# Fitting a minibinder to a Paenibacillus larvae aminotransferase

Our target was a class IV aminotransferase from Paenibacillus larvae, possibly a single domain of the enzyme. The site lay along a helix and the loop preceding it, where a hydrophobic strip ran between an arginine at one end and lysines at the other.

Here is the target: MNRRGKSLQLLKLPRNTPEGLARYKSLHYMNTILGKKEMSQYPWARNAEGLMLTEEGYIAEGLVNNIFFILDGTCHTPSADTGILTGITRRFVMNLAEQAGMNVCEGLYTWHDLLEAEEILITNSIQGIVPIIRLYLPTGECHMVSAGDAGIMTKQLQKMYHQQTGSE

And here is the starting binder, 71 residues long: HVSEEEIAALLEELIDIAEQLLENPGNPDDRKRLRKQFRDTLDRLRKAGRDNGDIDPDILRLAELFFEAFQ

Here is the predicted structure of the unmutated complex.
């Protein structure tokens, strides 16, 4: 199990799966493949996860994960209004954050909000909770998160996740 | 008429071809073959849209974007 954290690469490609076509999961996956194609253009981002914005410029989701960030004791995650796929793992992590004593907010957030975050993490049902320690722009410009290490609250959430799912 | 199952099958074929192209096989003949398959599959979807009018135009637009990304 890798706990050191990963990088997050901002993609130029926005999410473009129309809400009315959500019944075709192939269309959602086609959008994911387009994101993977763009990722291949960034040699510095070999082990990074891709992040898509909405067409309006709000944070949506990673290619295969949801995103959360922590600032001033509040755990933030993009709302369903951004058109993200909401899942059981996202809901579970929101509940863990509440159990840990954090406020939990869903909202419309920008790249600037991530730059101001104390901690960033991503999640899906396969990876559990993964810290984000580095942010990349399409230019390759880099911003460190949490001094380049997993943050205290993220580590606590990882521990709670493993204890409650039986994973180690 | 083209069924939703047939549309889904064509989309899955486009996805499979794109995944193979994304992995970038080293053989130029394989890449040329895959690109031809991509166009042929897209042409079947285009024809279904023209002849039957049963395909949501947003599906075709995304398939066209998908094709262009792998040229």
């Amino acid at each position: 199990m890798n706990r050191r954290g990963k990088s997050l690469q901002l993609l130029k490609l926005p999410r473009n799966t129309p809400e009315g076509l959500a019944r075709y999961k192939s269309l959602h996956y086609m959008n994911t493949i387009l994101g993977k194609k763009e990722m291949s253009q960034y040699p510095w981002a070999r082990n990074a996860e891709g992040l898509m914005l909405t067409e309006e410029g709000y944070i949506a989701e990673g290619l295969v994960n949801n995103i959360f960030f922590i600032l001033d004791g509040t755990c933030h995650t993009p709302s369903a209004d951004t058109g993200i796929l909401t899942g059981i793992t996202r809901r579970f992590v929101m509940n863990l954050a509440e159990q840990a004593g954090m406020n939990v907010c869903e909202g419309l957030y920008t790249w600037h909000d991530l730059l101001e975050a104390e901690e960033i993490l991503i999640t899906n049902s396969i990876q559990g909770i993964v810290p984000i320690i580095r942010l990349y722009l399409p230019t390759g410009e880099c911003h460190m998160v949490s001094a380049g290490d997993a943050g205290i609250m993220t580590k606590q959430l990882q521990k709670m996740y493993h204890q409650q799912t039986g994973s180690e | 008429h083209v069924s939703e199952e047939e549309i889904a099958a064509l989309l899955e074929e486009l996805i499979d071809i794109a995944e193979q192209l994304l992995e970038n096989p080293g053989n130029p003949d394989d890449r040329k073959r895959l690109r031809k398959q991509f166009r042929d599959t897209l042409d079947r979807l285009r024809k279904a849209g023209r002849d039957n009018g049963d395909i949501d135009p947003d599906i075709l637009r995304l398939a066209e974007l998908f094709f262009e990304a792998f040229q």

The binder met the site mainly through its first and third helices. Every structure and every effect on binding here was computed with a model, and none was measured. A script made each mutant from the best design so far, which I'll call the incumbent. The changed residues always belonged to the binder.

## p.Asp58Ser/p.Phe70Gln

Let's begin at opposite ends of helix 3. Asp58, which rested against target Pro18, became serine, and Phe70, which lay on target Ile33 and Lys37, became glutamine.

The result was a large predicted loss. The model could not place this mutant reliably, so I can only suggest that it gave up useful surface at one or both ends.

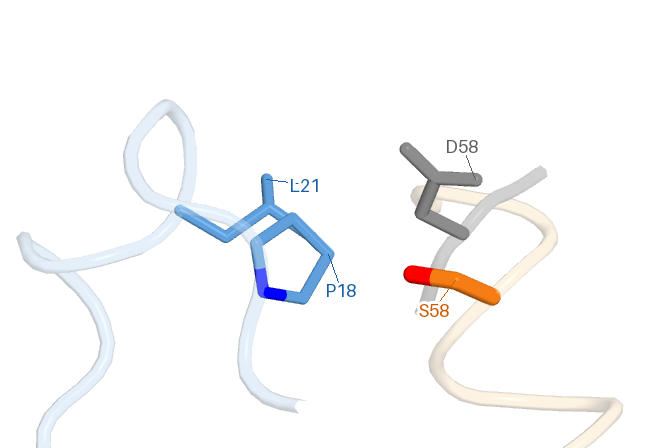
The p.Asp58Ser change is overlaid on the earlier pose near target Pro18 and Leu21, with the old side chain gray, the new one orange and target residues blue. These views use one predicted model apiece and draw its polar contacts as dashes; the text follows the consensus of the predictions, so the two can differ.

## p.Phe66Tyr/p.Phe70Gln

Phe66, which covered target Met30, Ile33 and Leu34, became tyrosine, while Phe70, on target Ile33 and Lys37, again became glutamine.

This mutant was predicted to bind far more weakly. No trustworthy arrangement emerged. Polar groups are costly to bury without partners, which may explain why this pair suited a greasy patch poorly.

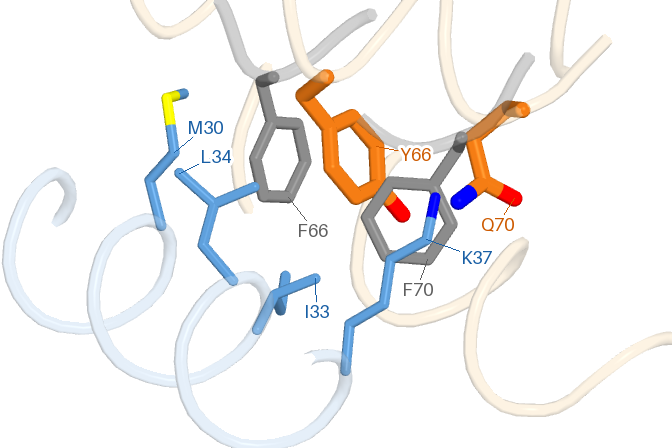
Here are p.Phe66Tyr/p.Phe70Gln with target Met30, Ile33, Leu34 and Lys37.

## p.Ile59Arg/p.Leu65Gln

Arginine replaced Ile59, which touched target Leu21, Tyr24 and Leu27. Glutamine replaced Leu65, which only grazed target Asn16 and Leu34.

Predicted binding was essentially unchanged, and the incumbent stayed. Arg59 kept target Tyr24, Gln65 leaned on target Leu34, and binder Asp56 gained a salt bridge to target Arg23. These contacts may have offset the packing lost around target Leu27.

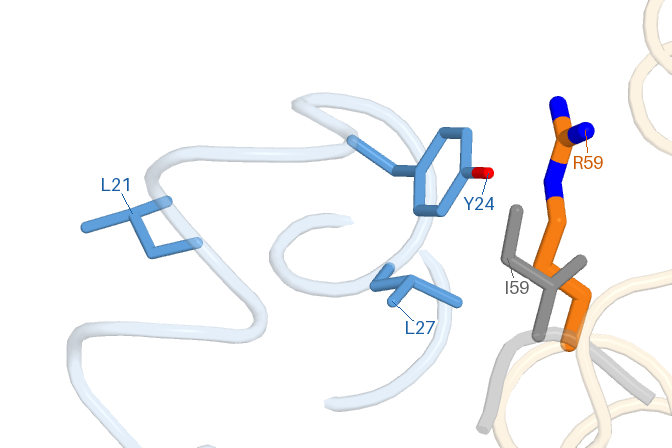
The p.Ile59Arg change appears beside target Leu21, Tyr24 and Leu27.

## p.Glu12Met/p.Glu19Arg

Now to helix 1. Glu12, hydrogen-bonded to target Ser26, became methionine. Glu19, which hydrogen-bonded to target Tyr29 and touched Ile33, became arginine.

The pair was predicted to weaken binding, and its placement was uncertain. Methionine could hardly replace that hydrogen bond, and removing negative charge may have been unhelpful near the site's basic residues.

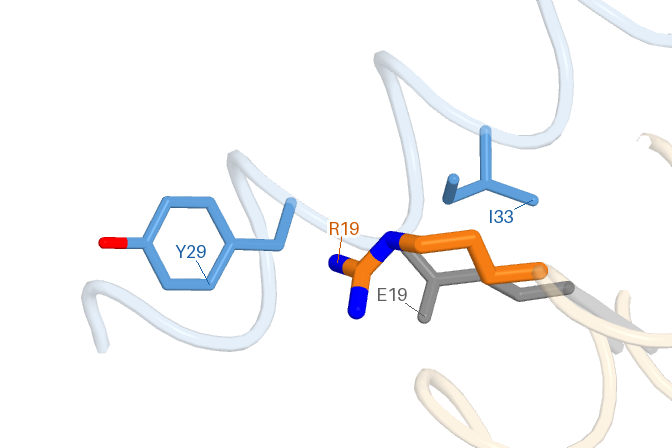
Target Tyr29 and Ile33 are drawn with p.Glu19Arg.

## p.Leu11Met/p.Leu62Phe

Binder Leu11 and Leu62 both lay against target Leu27 and Met30, with Leu11 also reaching target Ser26. They became methionine and phenylalanine, respectively.

By the score, the mutant was inferior. There was no dependable structure to inspect, but both replacements were hydrophobic, so I suspect that shape mattered here too.

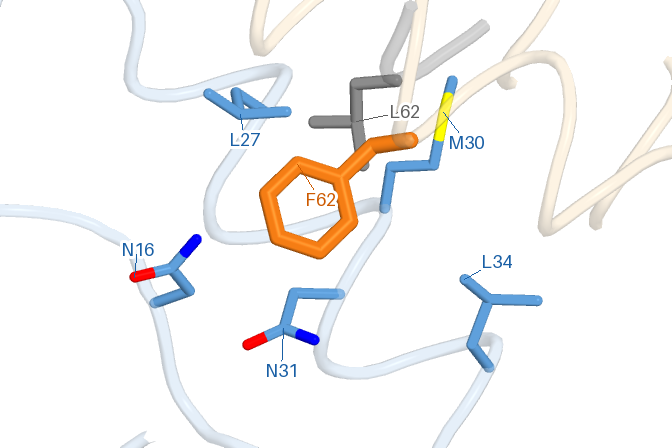
The p.Leu62Phe change is shown among target Asn16, Leu27, Met30, Asn31 and Leu34.

## p.Leu62Phe/p.Ala69Leu

Leu62, on target Leu27 and Met30, again became phenylalanine. This time leucine also replaced Ala69, which brushed target Leu34 and Lys37.

A predicted loss followed, with the binding mode unresolved. The shared phenylalanine suggested crowding at position 62, although neither mutant isolated it.

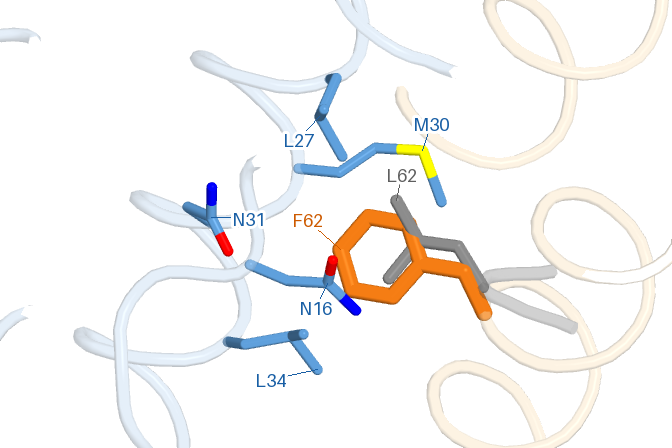
Target Asn16, Leu27, Met30, Asn31 and Leu34 accompany p.Leu62Phe.

## p.Asp56Pro/p.Phe66Val

Asp56, a loop residue touching target Leu21, became proline. Phe66, over target Met30, Ile33 and Leu34, became valine.

This mutant was predicted to bind more tightly and became the incumbent. Val66 kept target Met30 and Leu34, while binder Leu14 reached target Met30 and binder Ala18 reached target Ile33. Binder Asp58 gained a hydrogen bond to the backbone of target Glu19, though the binder's own Glu19 lost its bond to target Tyr29. Perhaps the smaller valine let helix 1 settle closer, or proline, which only skimmed the target, steadied the loop.

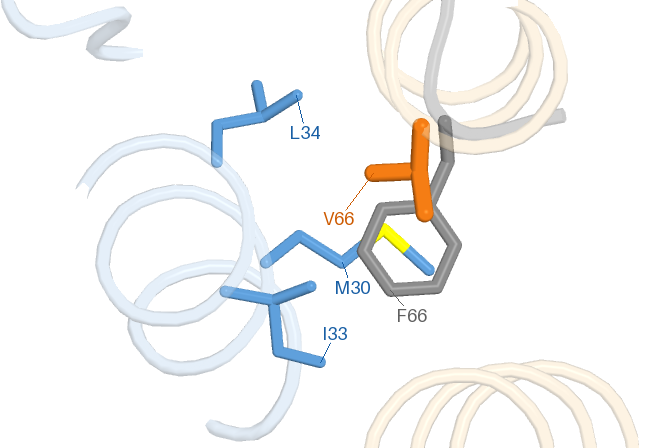
Here is p.Phe66Val with target Met30, Ile33 and Leu34.

## p.Leu11Gln/p.Ala69Glu

Leu11, now against target Tyr24, Leu27 and Met30, became glutamine. Ala69, at the fringe of target Leu34 and Lys37, became glutamate.

Binding was predicted to be worse. Gln11 hydrogen-bonded to target Ser26 and Glu69 touched target Leu34, but binder Glu4 lost its salt bridge to target Arg23, and binder Ile7 and Ala8 left target Tyr24. The new hydrogen bond apparently could not repay those losses.

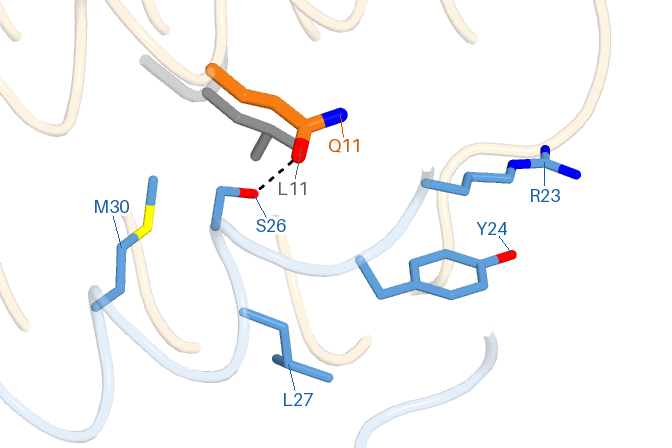
The p.Leu11Gln change appears with target Arg23, Tyr24, Ser26, Leu27 and Met30.

## p.Glu12Lys/p.Leu22Tyr

Lysine replaced Glu12, by now only lightly touching target Ser26. Tyrosine replaced Leu22, which nestled against target Ile33, Lys36 and Lys37.

The predicted loss was large. Lys12 found no lasting partner, Tyr22 kept only target Lys36, and packing elsewhere on target Met30 and Ile33 thinned. Despite new polar contacts, the bulky ring or the charge reversal may have unsettled the fit.

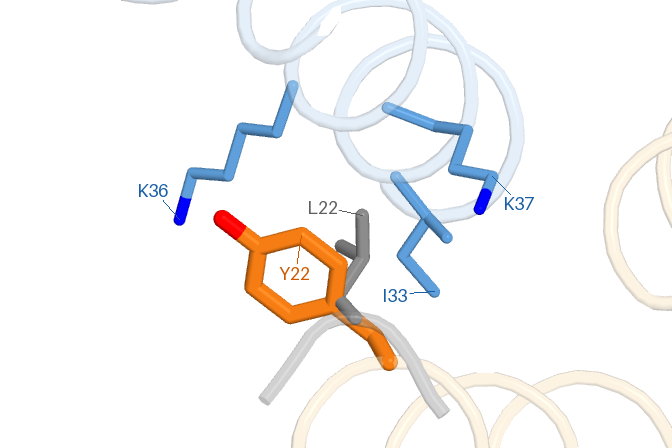
Target Ile33, Lys36 and Lys37 are shown with p.Leu22Tyr.

## p.Glu4Asp/p.Leu22Val

What about shortening two side chains? Glu4, salt-bridged to target Arg23, became aspartate, and Leu22, on target Ile33, Lys36 and Lys37, became valine.

The mutant was far inferior by the score. Asp4 kept the bridge and added a hydrogen bond to target Tyr24, whereas Val22 held only target Lys36. That made lost reach at position 22 the likelier cause.

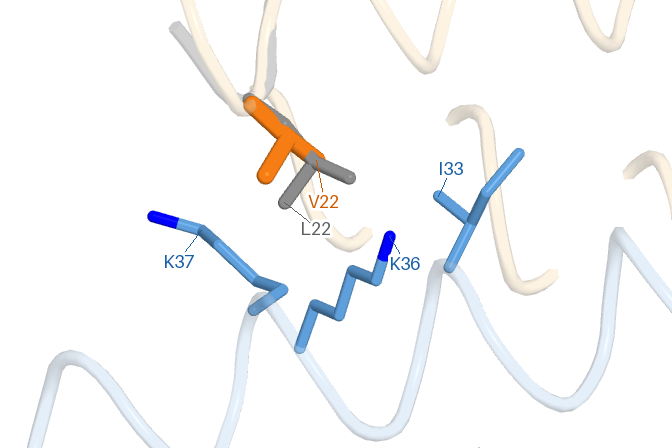
Here is p.Leu22Val beside target Ile33, Lys36 and Lys37.

## p.Glu4Ile/p.Glu12Arg

Glu4, the partner of target Arg23, became isoleucine, and Glu12, grazing target Ser26, became arginine.

Together they were predicted to weaken binding. Neither newcomer held a stable contact, and binder Ala8 slipped off target Tyr24. The missing salt bridge was a plausible contributor.

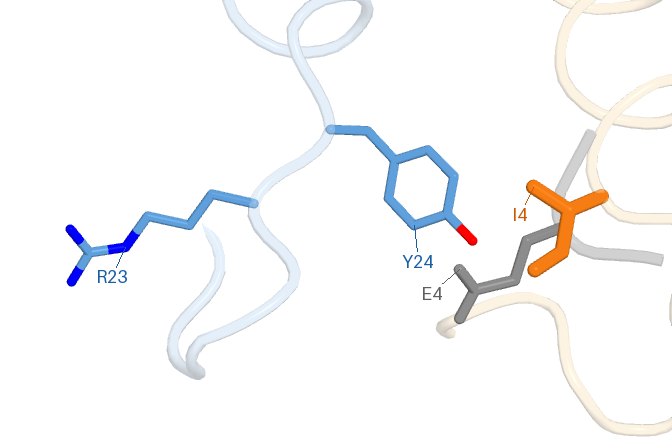
The p.Glu4Ile change is drawn with target Arg23 and Tyr24.

## p.Glu19Val/p.Pro56Tyr

Binder Glu19, lying along target Ile33, became valine. Pro56, just within reach of target Gly20 and Arg23, became tyrosine.

This mutant was predicted to bind worse. Val19 scarcely met target Ile33, and Tyr56 only brushed target Leu21 and Arg23. Valine may have been too short, while tyrosine offered little in exchange for proline's rigidity.

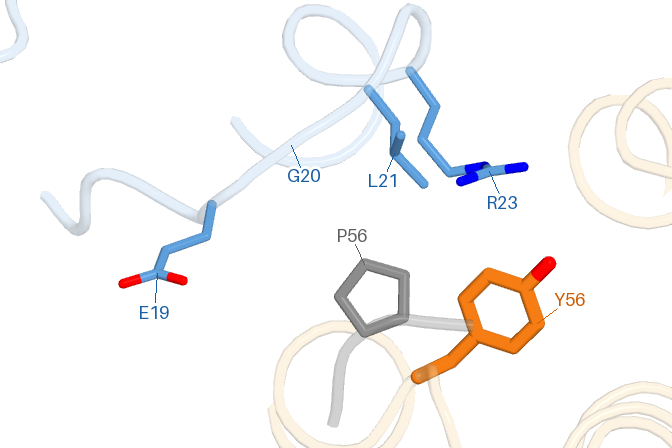
Target Glu19, Gly20, Leu21 and Arg23 appear with p.Pro56Tyr.

## p.His1Ser/p.Ile59Val

His1, which had no persistent target contact, became serine. Ile59, against target Tyr24 and Leu27, became valine.

We got a predicted gain, and both changes entered the incumbent. Ser1 stayed free, while Val59 kept its neighbors and added target Gly20. Binder Glu4 gained a hydrogen bond to target Tyr24, as did the backbone of binder Asp54 to target Arg23. Trimming position 59 may have allowed a closer fit, though its effect was not isolated.

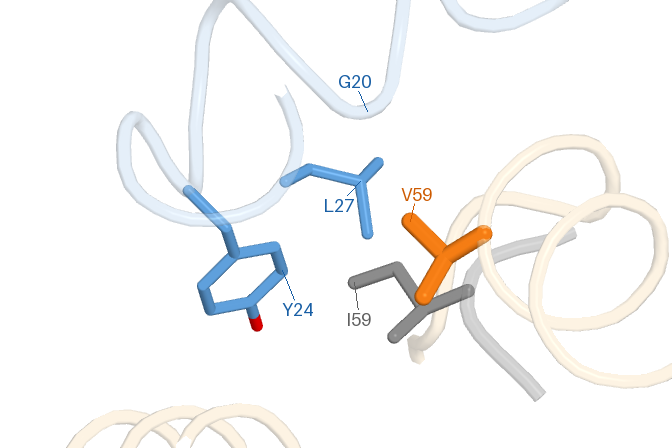
Here is p.Ile59Val with target Gly20, Tyr24 and Leu27.

## p.Asp58Ala/p.Ala63Phe

Alanine replaced Asp58, which touched target Thr17 and hydrogen-bonded to the backbone of target Glu19 and Gly20, despite that glutamate's like charge. Phenylalanine replaced Ala63, which hardly reached target Met30.

Predicted binding weakened sharply, and no reliable complex was found. Alanine could not make those side-chain hydrogen bonds, and the ring may have crowded the center.

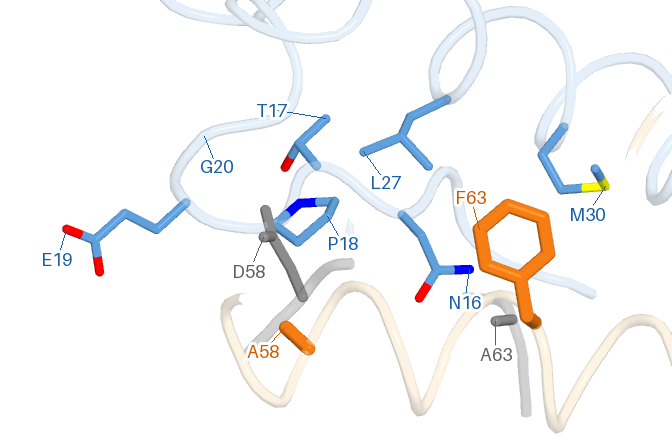
The p.Asp58Ala/p.Ala63Phe changes are shown with target Asn16 through Gly20, Leu27 and Met30.

## p.Leu11Arg/p.Arg61Glu

Leu11, seated on target Tyr24 and Leu27, became arginine. Arg61, without a regular target partner, became glutamate.

This pair was predicted to bind far worse. The model settled on no convincing placement. My inference is that a charge at position 11 suited its hydrophobic surroundings poorly.

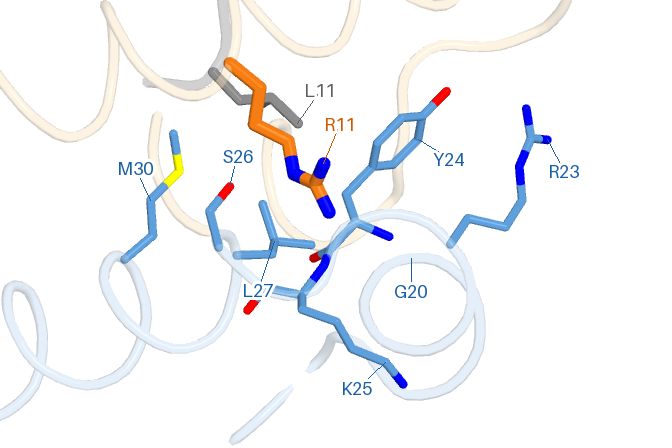
The p.Leu11Arg change is overlaid on the earlier pose near target Gly20, Arg23 through Leu27, and Met30.

## p.Ile15Val/p.Pro25Asp

Ile15, against target Ser26, Tyr29 and Met30, became valine. Pro25, a loop residue with no sustained target contact, became aspartate.

These changes were predicted to strengthen binding, giving a new incumbent. Val15 kept the same neighbors, Asp25 formed a salt bridge with target Lys37, and binder Leu62 reached target Pro18. The added charge pair was an appealing explanation, though valine may have contributed.

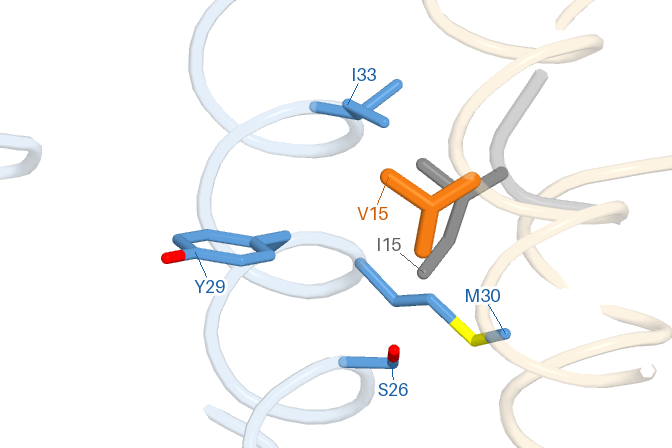
Target Ser26, Tyr29, Met30 and Ile33 accompany p.Ile15Val.

## p.Ala63Phe/p.Leu65Met

Ala63, now resting on target Met30, became phenylalanine, and Leu65, on target Leu34, became methionine.

The outcome was a predicted loss. Phe63 added target Leu27, and Met65 added target Leu13 and Asn16. But binder Leu11 and Leu62 lost target Leu27, and binder Leu14 lost target Met30. The newcomers seemed to win contacts by displacing their neighbors.

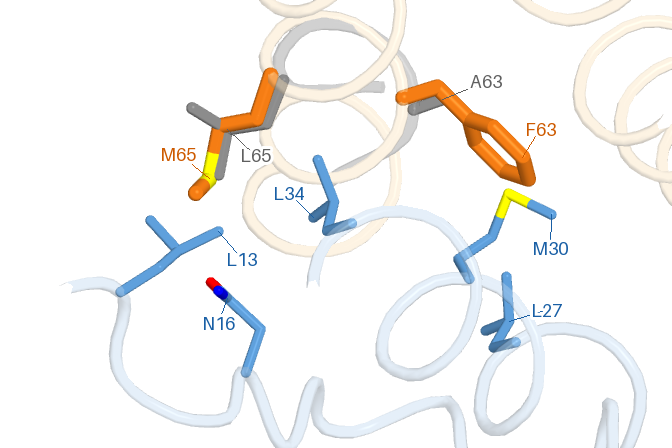
Here are p.Ala63Phe/p.Leu65Met with target Leu13, Asn16, Leu27, Met30 and Leu34.

## p.Val15Phe/p.Asp58Leu

Val15, on target Ser26, Tyr29 and Met30, became phenylalanine. Asp58, which touched target Pro18 and hydrogen-bonded to the backbone of target Glu19, became leucine.

The mutant was predicted to bind much more weakly. Phe15 traded target Ser26 for Ile33, Leu58 touched only target Asn16, and binder Leu11, Glu19 and Leu22 each lost packing. The ring may have propped helix 1 away just as the hydrogen bond to the target loop disappeared.

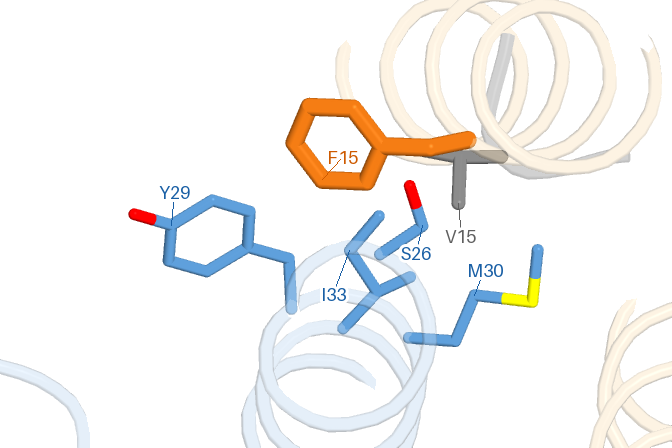
The p.Val15Phe change appears among target Ser26, Tyr29, Met30 and Ile33.

## p.Ile7Asp/p.Leu22Gln

Aspartate replaced Ile7, which leaned on target Tyr24, and glutamine replaced Leu22, which lay against target Lys36 and Lys37.

By the score, this mutant was greatly inferior. Asp7 hydrogen-bonded to target Tyr24 and Gln22 to the backbone of target Ile33. Binder Asp54 gained a salt bridge to target Arg23, but binder Asp25 lost its bridge to target Lys37. Polar contacts again appeared to be a poor substitute for hydrophobic ones.

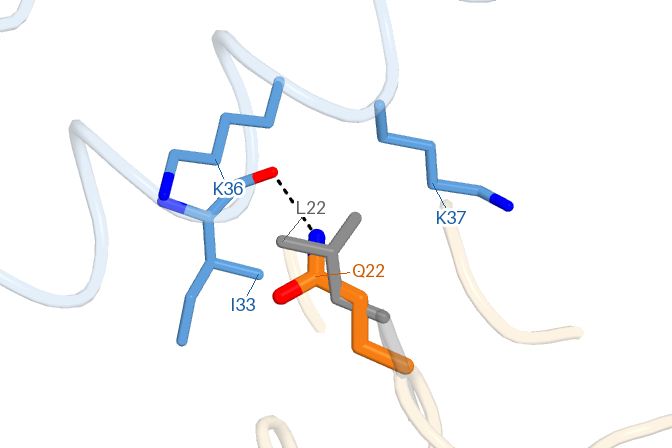
Target Ile33, Lys36 and Lys37 are drawn with p.Leu22Gln.

## p.His1Ser/p.Ile15Val/p.Pro25Asp/p.Asp56Pro/p.Ile59Val/p.Phe66Val

The overall best carried these six changes. It was predicted to bind far better than the starting design, and its interface was modelled with confidence.

Here is its sequence: SVSEEEIAALLEELVDIAEQLLENDGNPDDRKRLRKQFRDTLDRLRKAGRDNGDIPPDVLRLAELVFEAFQ

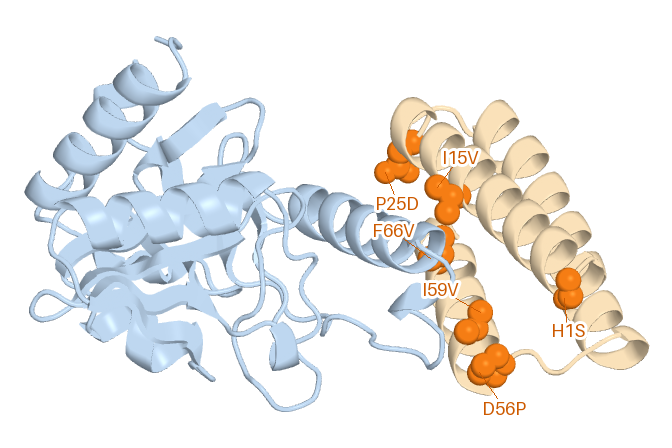
The whole final complex shows the target in pale blue, the binder in pale orange and the side chains that differ from the start as orange spheres.

So what did this target want? The predictions favored modestly sized hydrophobic side chains along target Leu27, Met30, Ile33 and Leu34: on the binder, leucines at 11 and 62, valines at 15, 59 and 66, and alanine at 63. Toward the target's lysines, they favored the longer reach of binder Leu22 and Phe70.

Around that core, they favored acidic binder residues with definite partners: Glu4 for target Arg23, Asp25 for target Lys37, and Asp58 for the target's loop backbone, with binder Pro56 nearby.

They argued against aromatic bulk at binder positions 15, 22, 62 and 63, polar replacements at 11, 22 and 70, and giving up Asp58. Because every mutant carried two changes, these preferences remained inferences, best supported at binder Leu11, Leu22 and Asp58, where several different replacements all came with predicted losses.